Side-chain changes in a minibinder for a DUF3828 protein

The target is a DUF3828 domain-containing protein from Enterobacterales.

Target sequence: MRALLLVSLLLMSCITHAQTPEATVRDFYHFYLTDFVADNHENPLNSAKMQQYVAKETLTRLKTIQDIEEQEIVDADYFTYCQDYAAEWIPALDVGTARDDAGGKVLDVWLGIQDGKKLKLRDYLRQEDGNWKIYRVVDVSNGFEQNIFDDNAISAARAHAATLSQH

Starting minibinder sequence: MSASGGSLKEARRRLEKAFEDIVEDPDVSEEEVYERLSKLMDRLLRQGSLSKLSEEEKEEIKEAFLDEFIEKFREYKAQ

The predicted pose of the binder on its target:
């Protein structure tokens, strides 16, 4: 009986890694902000943990854009829309309730920023292999989006970068 | 040829924006400014073409930018 119960608990542990959209986003930002505060030396976009929370296409597009010289498509952190972080942001994180959006989910995120201000973001999620993943982030407070899905903008940025290396 | 003036230009732009945000707190110390900009610079050095620089080149670039922005902070506080 006890050995069977232990095996069942282990199997349930392996199977139960799927999370709600809200839990996915909360765990992502907790990881993401903690990684920055801890001053880890790896590019977070290359982290295996990013693949757990972020859609594959989004990570690929971000890495592509990062390598384009003088690009202005992503000019702040894509997931926070900020340049800077502080440890007090982690306990101030607030994640809203998910709503249906075009076959996926959307929810709001409030980041505590300095002087008691909050930045309101909107995270869009879809499922990949049965797990919720963030694929798009918008800055609601400033009405702004770093549009990593604009292929024309990416092509223009590549063309500009090519002019910098002609010599 | 893993880095160009363009990548340094991007890094400067982001540090300038971060500096403006940090100094909005009138009580911020020089030590806090240094620490926050240092963490941002370390993150920027892990991205794009800057990540391909040697550790010696990264350290030189980081030191140069931090010295510049700390001098900017000192001038800002002297007003």
């Amino acid at each position: 009986m006890r050995a069977l119960l232990l095996v069942s608990l282990l199997l349930m542990s392996c199977i139960t890694h799927a999370q709600t959209p809200e839990a996915t986003v909360r765990d992502f930002y907790h990881f993401y902000l903690t990684d920055f505060v801890a001053d880890n030396h790896e590019n977070p976009l290359n982290s295996a943990k990013m693949q757990q929370y972020v859609a594959k296409e989004t990570l690929t597009r971000l890495k592509t854009i990062q390598d384009i010289e003088e690009q202005e498509i992503v000019d702040a952190d894509y997931f926070t829309y900020c340049q800077d972080y502080a440890a007090e942001w982690i306990p101030a994180l607030d994640v809203g309730t998910a709503r249906d959006d075009a076959g996926g989910k959307v929810l709001d995120v409030w980041l505590g920023i300095q002087d008691g201000k909050k930045l309101k973001l909107r995270d869009y999620l879809r499922q990949e292999d049965g797990n919720w993943k963030i694929y798009r982030v918008v800055d609601v407070s400033n009405g702004f989006e770093q549009n990593i899905f604009d292929d024309n903008a990416i092509s223009a940025a590549r063309a500009h970068a090519a002019t910098l290396s002609q010599h | 040829m893993s880095a160009s003036g363009g990548s340094l230009k991007e890094a400067r732009r982001r540090l300038e924006k971060a500096f403006e945000d940090i100094v909005e707190d009138p009580d911020v110390s020089e030590e806090e400014v240094y620490e926050r900009l240092s963490k941002l610079m370390d993150r920027l050095l892990r991205q794009g073409s800057l990540s391909k620089l040697s550790e010696e080149e990264k350290e030189e670039i980081k030191e140069a930018f931090l010295d510049e922005f700390i001098e900017k902070f000192r001038e800002y506080k002297a007003q």

Every structure and outcome here comes from computational prediction, not from measurement at the bench.

The first variant puts arginine in place of Lys9, a residue on the binder's first helix that only grazes the target's Glu70. Predicted affinity increases over the starting design, making this the running best. Arg9 forms a salt bridge with Glu70, and elsewhere the binder's Asp42 no longer sits close to the like-charged target Asp39. Arginine's broad charged tip may reach the carboxylate more easily, though either difference could contribute in this design.

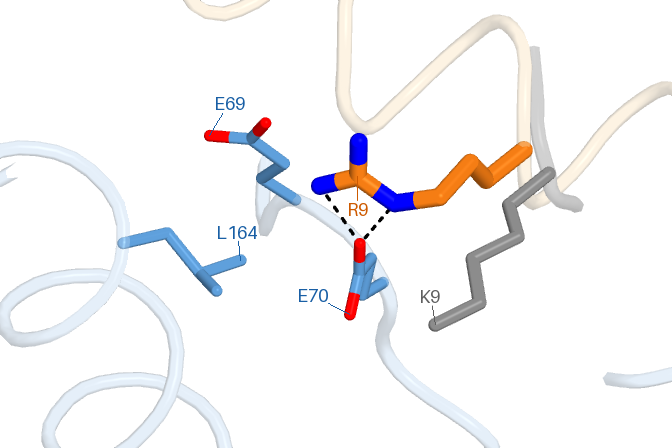
Arginine (orange) in place of Lys9 (gray), with the target's Glu69, Glu70 and Leu164 in blue. The close-ups each come from a single predicted structure, whose polar contacts are dashed; the description keeps to bonds found in a majority of the models.

In the loop after the binder's second helix, tyrosine goes in place of Gln47, which hydrogen-bonds to the target's Gln66 and rests against it. The change is computed to be strongly unfavorable. Tyr47 lies against target Asn43, Pro44 and Gln66, but the hydrogen bond is gone and the binder shifts position. The ring may be too bulky for a site that suits a slender amide.

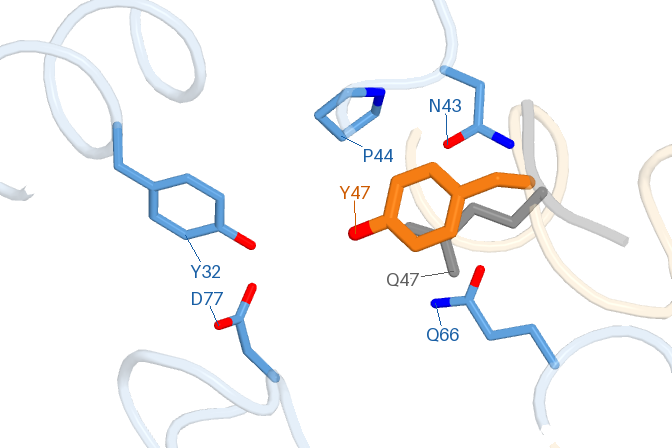
Tyrosine in place of Gln47, with target residues including Asn43, Pro44 and Gln66.

Next comes leucine in place of Lys17, a first-helix residue that makes a salt bridge with target Asp75 and leans on target Gln83. Predicted affinity decreases sharply. The variant cannot be placed on the target with confidence, so its contacts are unknown. A plausible cause is that leucine has no charge to offer Asp75.

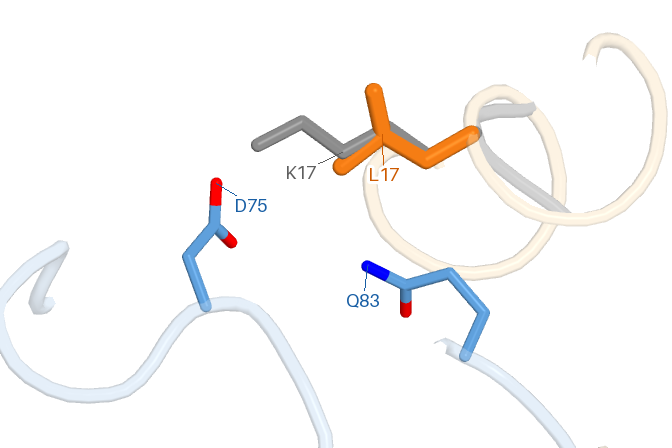
Leucine in place of Lys17, laid onto the earlier design's pose, with the target's Asp75 and Gln83.

On the second helix, asparagine goes in place of Asp42, which has no consistent target contact in the running best. This is computed to be favorable, and the change is carried forward. Asn42 hydrogen-bonds to the target's Asp39, while the binder's Arg36 gains contact with target Trp89. Asparagine is about the size of aspartate but is neutral and can donate a hydrogen bond, which probably makes it a better neighbor for an acid.

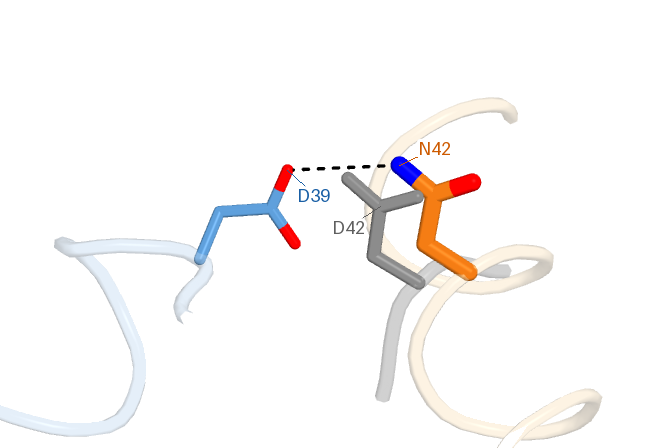
Asparagine in place of Asp42, with the target's Asp39.

The next variant combines asparagine in place of Asp21, on the first helix, with alanine in place of Arg46, on the second. Asp21 hydrogen-bonds through its backbone to target Gln114. Arg46 forms a salt bridge with target Asp39, bonds to the target backbone at Asn40 and Glu42, and lies against His41 and Glu42 in that same loop. Predicted affinity increases greatly, and both changes join the running best.

Asn21 keeps the backbone bond, and Ala46 settles against target Glu42 and Asn43. The binder also gains hydrogen bonds from Ser4 to target Glu69 and from Asn42 to target His41, and its Lys39 meets target Phe36. It loses a bond from the Gly6 backbone to Glu69 and a salt bridge from Arg43 to target Asp77. Less negative charge at position 21 or less bulk at 46 could help, but neither change is tested alone.

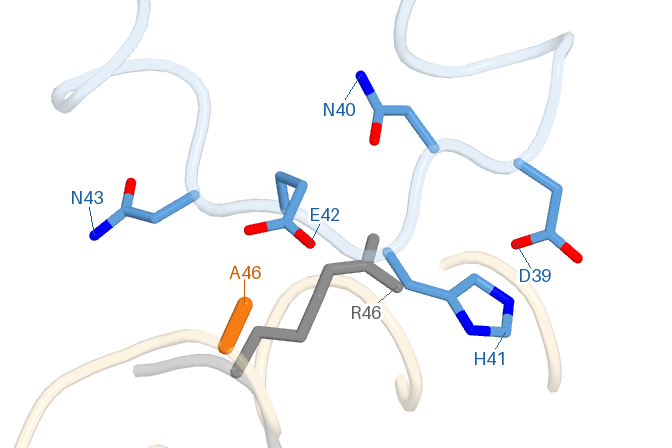
Alanine in place of Arg46, with the target's Asp39, Asn40, His41, Glu42 and Asn43.

Serine in place of Ile22 alters a first-helix residue in faint contact with the target's Asp84 and Gln114. The change is computed to be unfavorable and is dropped. Ser22 brushes only Gln114, and the binder's Arg14 no longer rests on target Asp75. These small differences do not explain the result well; isoleucine may help support the binder's own fold.

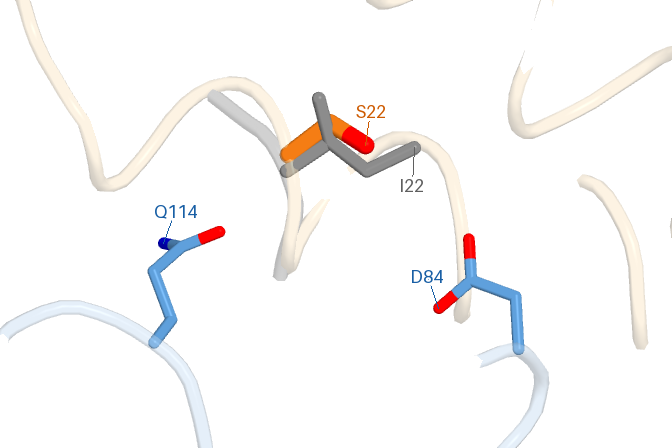
Serine in place of Ile22, with the target's Asp84 and Gln114.

Back at position 9, alanine goes in place of Arg9, the salt-bridge partner of target Glu70. Predicted affinity is essentially unchanged, and the running best keeps its arginine. Ala9 has no lasting target contact, and binder Arg14 again loses its packing against target Asp75. Although arginine scored a predicted gain earlier, its salt bridge appears dispensable with the later changes present.

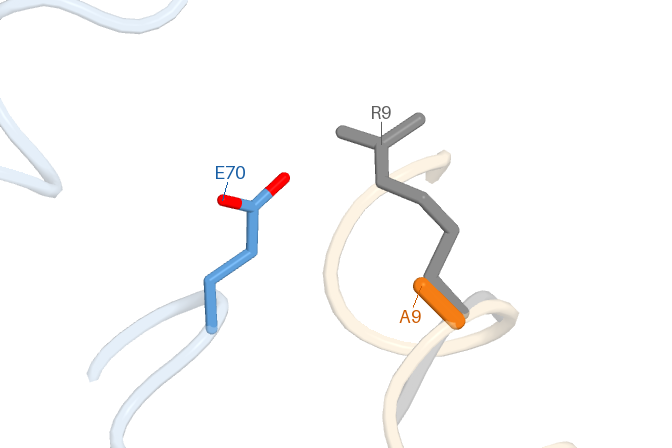
Alanine in place of Arg9, with the target's Glu70.

Another variant has isoleucine in place of Arg43, which reaches from the second helix to form a salt bridge with target Asp35 and lie against target Phe36 and Pro44. A large decrease in predicted affinity follows. Ile43 retains only Phe36, and packing is also lost between binder Arg14 and target Asp75, and between binder Arg36 and target Asp84. The site seems to use both arginine's long stem and its charge, which a short, branched hydrocarbon cannot replace.

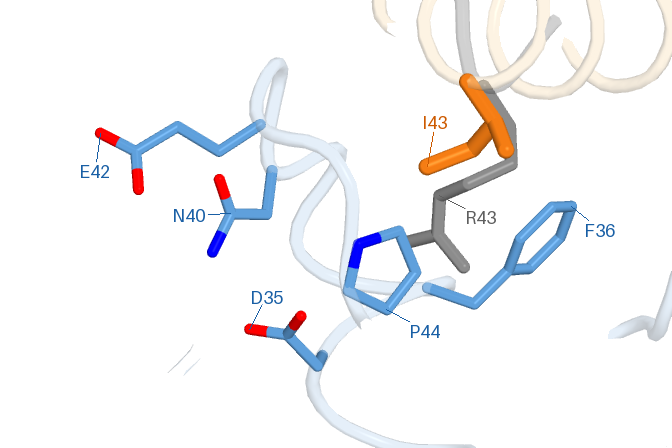
Isoleucine in place of Arg43, with target residues including Asp35, Phe36 and Pro44.

Aspartate in place of Asn42 restores the starting residue at a second-helix position that now hydrogen-bonds to the target's Asp39 and His41 and rests on His41. This is computed to be very unfavorable, so asparagine stays. Asp42 still touches His41, but gives up the hydrogen bonds and sets a negative charge beside Asp39. The binder's Glu10, Arg13 and Lys39 lose contacts too, although its Arg43 regains the bridge to target Asp77. The swap has now run in both directions, and both results suggest that an amide suits Asp39 better than another acid does.

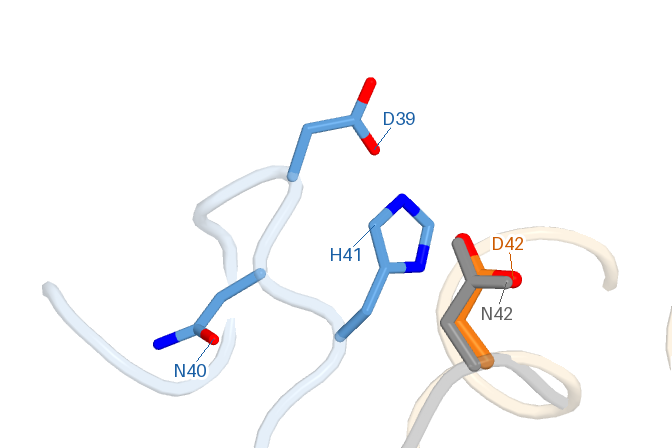
Aspartate in place of Asn42, with the target's Asp39, Asn40 and His41.

In the binder's opening loop, valine goes in place of Ser4, which hydrogen-bonds to target Glu69. The computed effect is neutral, and serine remains. Val4 has no hydroxyl to make that bond and only skims Glu69. A hydrogen bond so near the end of the chain may be too mobile to count for much.

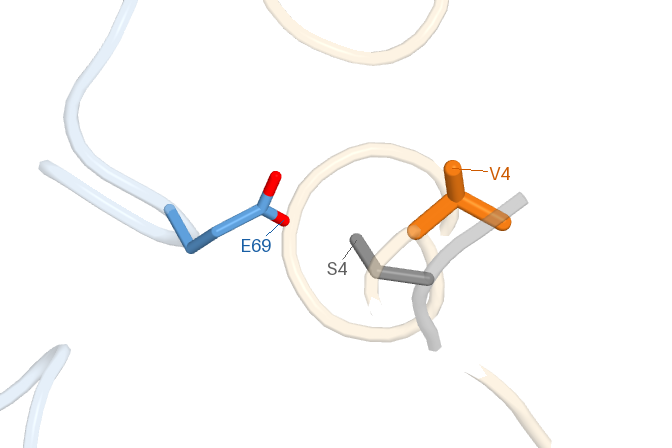
Valine in place of Ser4, with the target's Glu69.

Glutamate in place of Arg36 reverses a charge on the second helix. The arginine lies against the target's Asp84 and Trp89, forms a salt bridge with Asp84 and hydrogen-bonds to target Gln114. Predicted affinity decreases steeply. Glu36 keeps none of these interactions and brings its own negative charge near Asp84, while the binder's Ser4, Arg13 and Arg14 also shed contacts. Losing arginine's interactions is the likely cost, perhaps with repulsion on top.

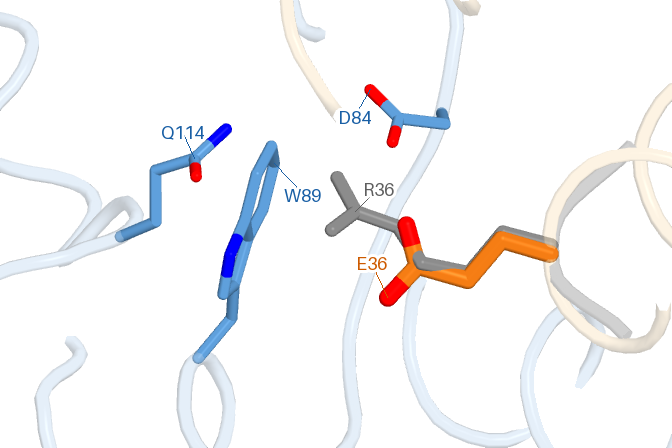
Glutamate in place of Arg36, with the target's Asp84, Trp89 and Gln114.

At the end of the first helix, alanine goes in place of Glu24, which makes only glancing contact with target Gln114. Predicted affinity holds about level, leaving the running best as it is. Ala24 touches Gln114 just as lightly, suggesting that this side chain contributes little to the interface.

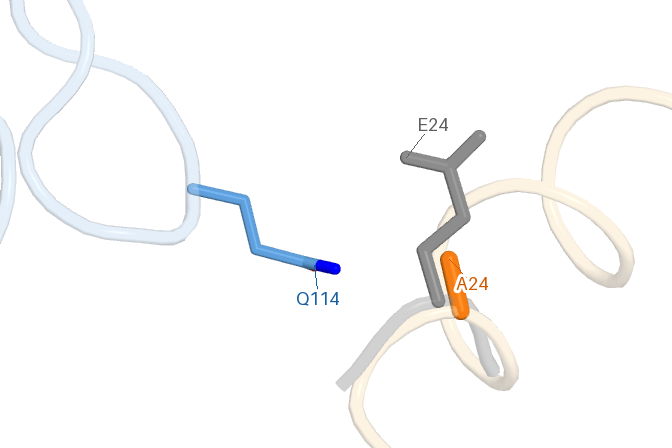
Alanine in place of Glu24, with the target's Gln114.

At the other end of that helix, valine goes in place of Gly6, which just reaches target Glu70. The change is computed to make little difference and is not kept. Val6 grazes target Glu69, and the binder's Ser7 now rests on Glu69 and Glu70 and hydrogen-bonds to the latter. Meanwhile, binder Ser4 and Glu10 lose hydrogen bonds to that same target loop, so gains and losses may cancel.

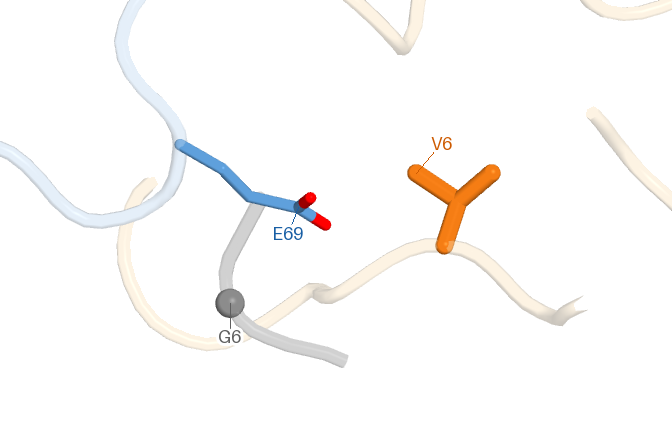
Valine in place of Gly6, with the old binder laid onto the new pose beside the target's Glu69.

Serine in place of Arg36 revisits the second-helix residue that engages the target's Asp84, Trp89 and Gln114. The result is computed to be strongly unfavorable. Ser36 finds no stable partner, and binder Glu10 and Arg13 lose their bonds to the target backbone, although binder Asp25 is no longer near the like-charged target Asp115. Since neutral serine also fares badly, repulsion alone is unlikely to explain the glutamate result. Arginine's reach and positive charge appear valuable in themselves.

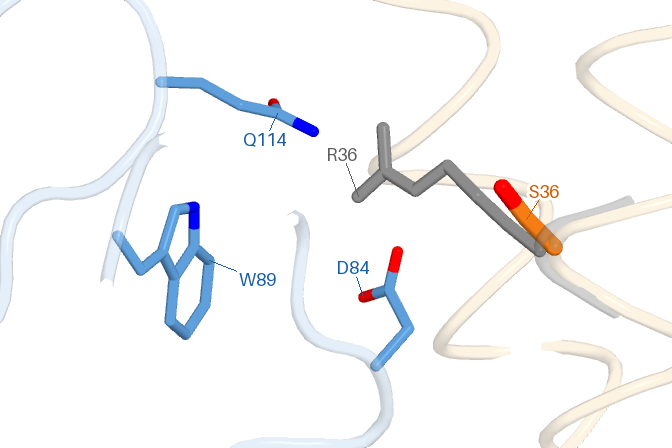
Serine in place of Arg36, with the target's Asp84, Trp89 and Gln114.

Two first-helix changes come together next: methionine in place of Arg9 and glutamate in place of Arg13. Arg9 pairs with target Glu70, while Arg13 bonds to the backbone of target Gln71 and lies against target Asp75 in a salt bridge. Predicted affinity decreases, and neither change is kept. Met9 only brushes Glu70, Glu13 has no dependable contact, and the binder's Lys17 loses its own bridge to Asp75. Binder Glu10 switches its hydrogen bond from the side chain of Gln71 to the backbone. The tolerance for alanine at position 9 casts suspicion on the charge reversal at 13, but this variant cannot separate the two.

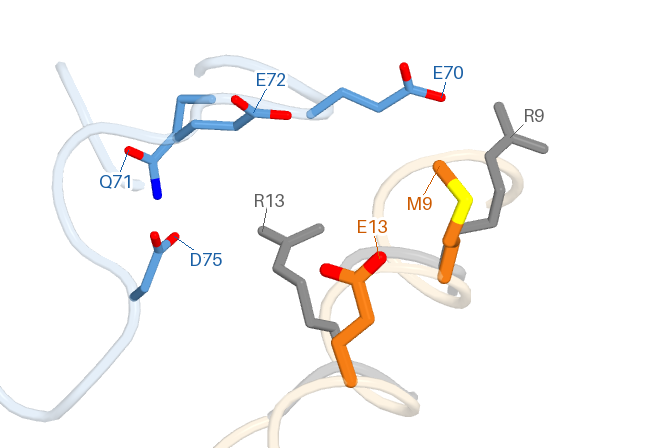
Glutamate in place of Arg13 and methionine in place of Arg9, with the target's Glu70, Gln71, Glu72 and Asp75.

Aspartate in place of Ser4 returns to the loop residue that hydrogen-bonds to target Glu69. There is no appreciable change in predicted affinity, and serine stays. Asp4 rests against Glu69 despite their like charges. As with valine, the position seems forgiving, perhaps because a loop exposed to water can accommodate the mismatch.

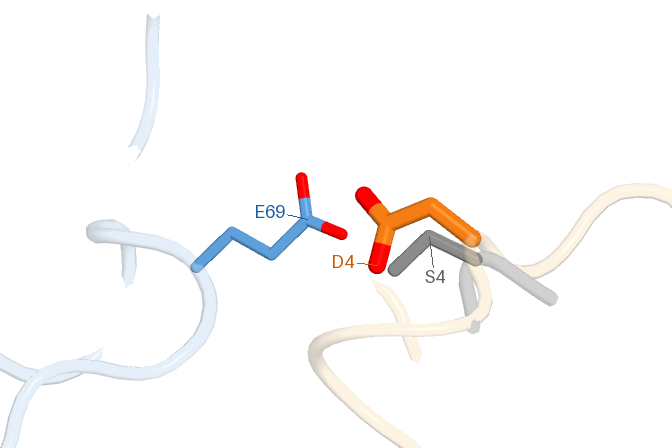
Aspartate in place of Ser4, with the target's Glu69.

Glutamine in place of Arg14 changes a first-helix residue that lies against the target's Asp75 and Ala76 and hydrogen-bonds to target Gln83. Predicted affinity decreases by a wide margin. Gln14 hydrogen-bonds to Gln83 and to both the side chain and backbone of Asp75. However, binder Arg13 loses its bond to the backbone of target Gln71, binder Glu10 moves its bond from that residue's side chain to its backbone, and binder Ala18 leaves Gln83. The new hydrogen bonds apparently cannot make up for a long, positive side chain on this acidic surface.

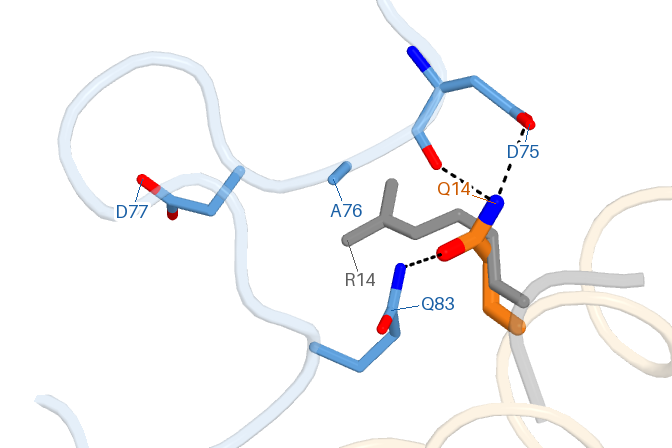
Glutamine in place of Arg14, with the target's Asp75, Ala76, Asp77 and Gln83.

The best design overall carries arginine in place of Lys9, asparagine in place of Asp21, asparagine in place of Asp42 and alanine in place of Arg46. Its predicted affinity is far above that of the start, and its interface is modelled with confidence.

Final sequence: MSASGGSLREARRRLEKAFENIVEDPDVSEEEVYERLSKLMNRLLAQGSLSKLSEEEKEEIKEAFLDEFIEKFREYKAQ

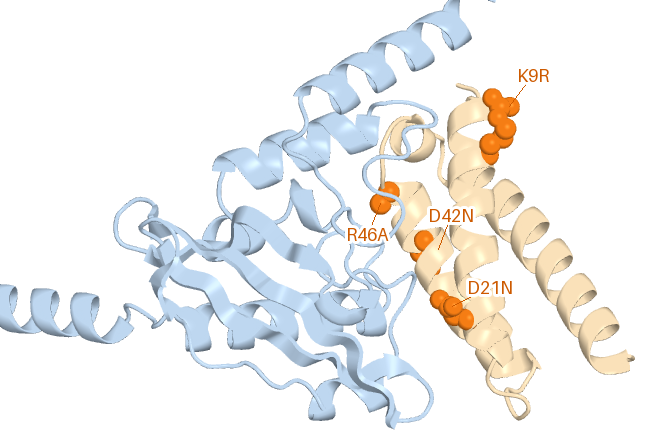
The whole final complex, with the target in pale blue, the binder in pale orange and the side chains that differ from the start as orange spheres.

Against this acidic target surface, the predictions favor long, positive side chains at particular places on two binder helices. On the first, these are Arg14 and Lys17, facing target Asp75 and Gln83, and probably Arg13 beside them. On the second, they are Arg36, meeting target Asp84, Trp89 and Gln114, and Arg43, meeting target Asp35, Phe36 and Pro44.

Neutral amides are favored at binder position 42, where asparagine bonds to target Asp39 and His41, and at 47, where glutamine bonds to target Gln66. The binder's Asn21 and Ala46 are favored as a pair, so not every well-connected arginine needs keeping. Binder positions 4, 6 and 24 tolerate the changes tried, and position 9 accepts alanine in the best design. The predictions argue against acids at binder positions 36, 42 and probably 13, a bulky ring at 47, serine at 22, and shorter, uncharged side chains at 14, 17, 36 or 43.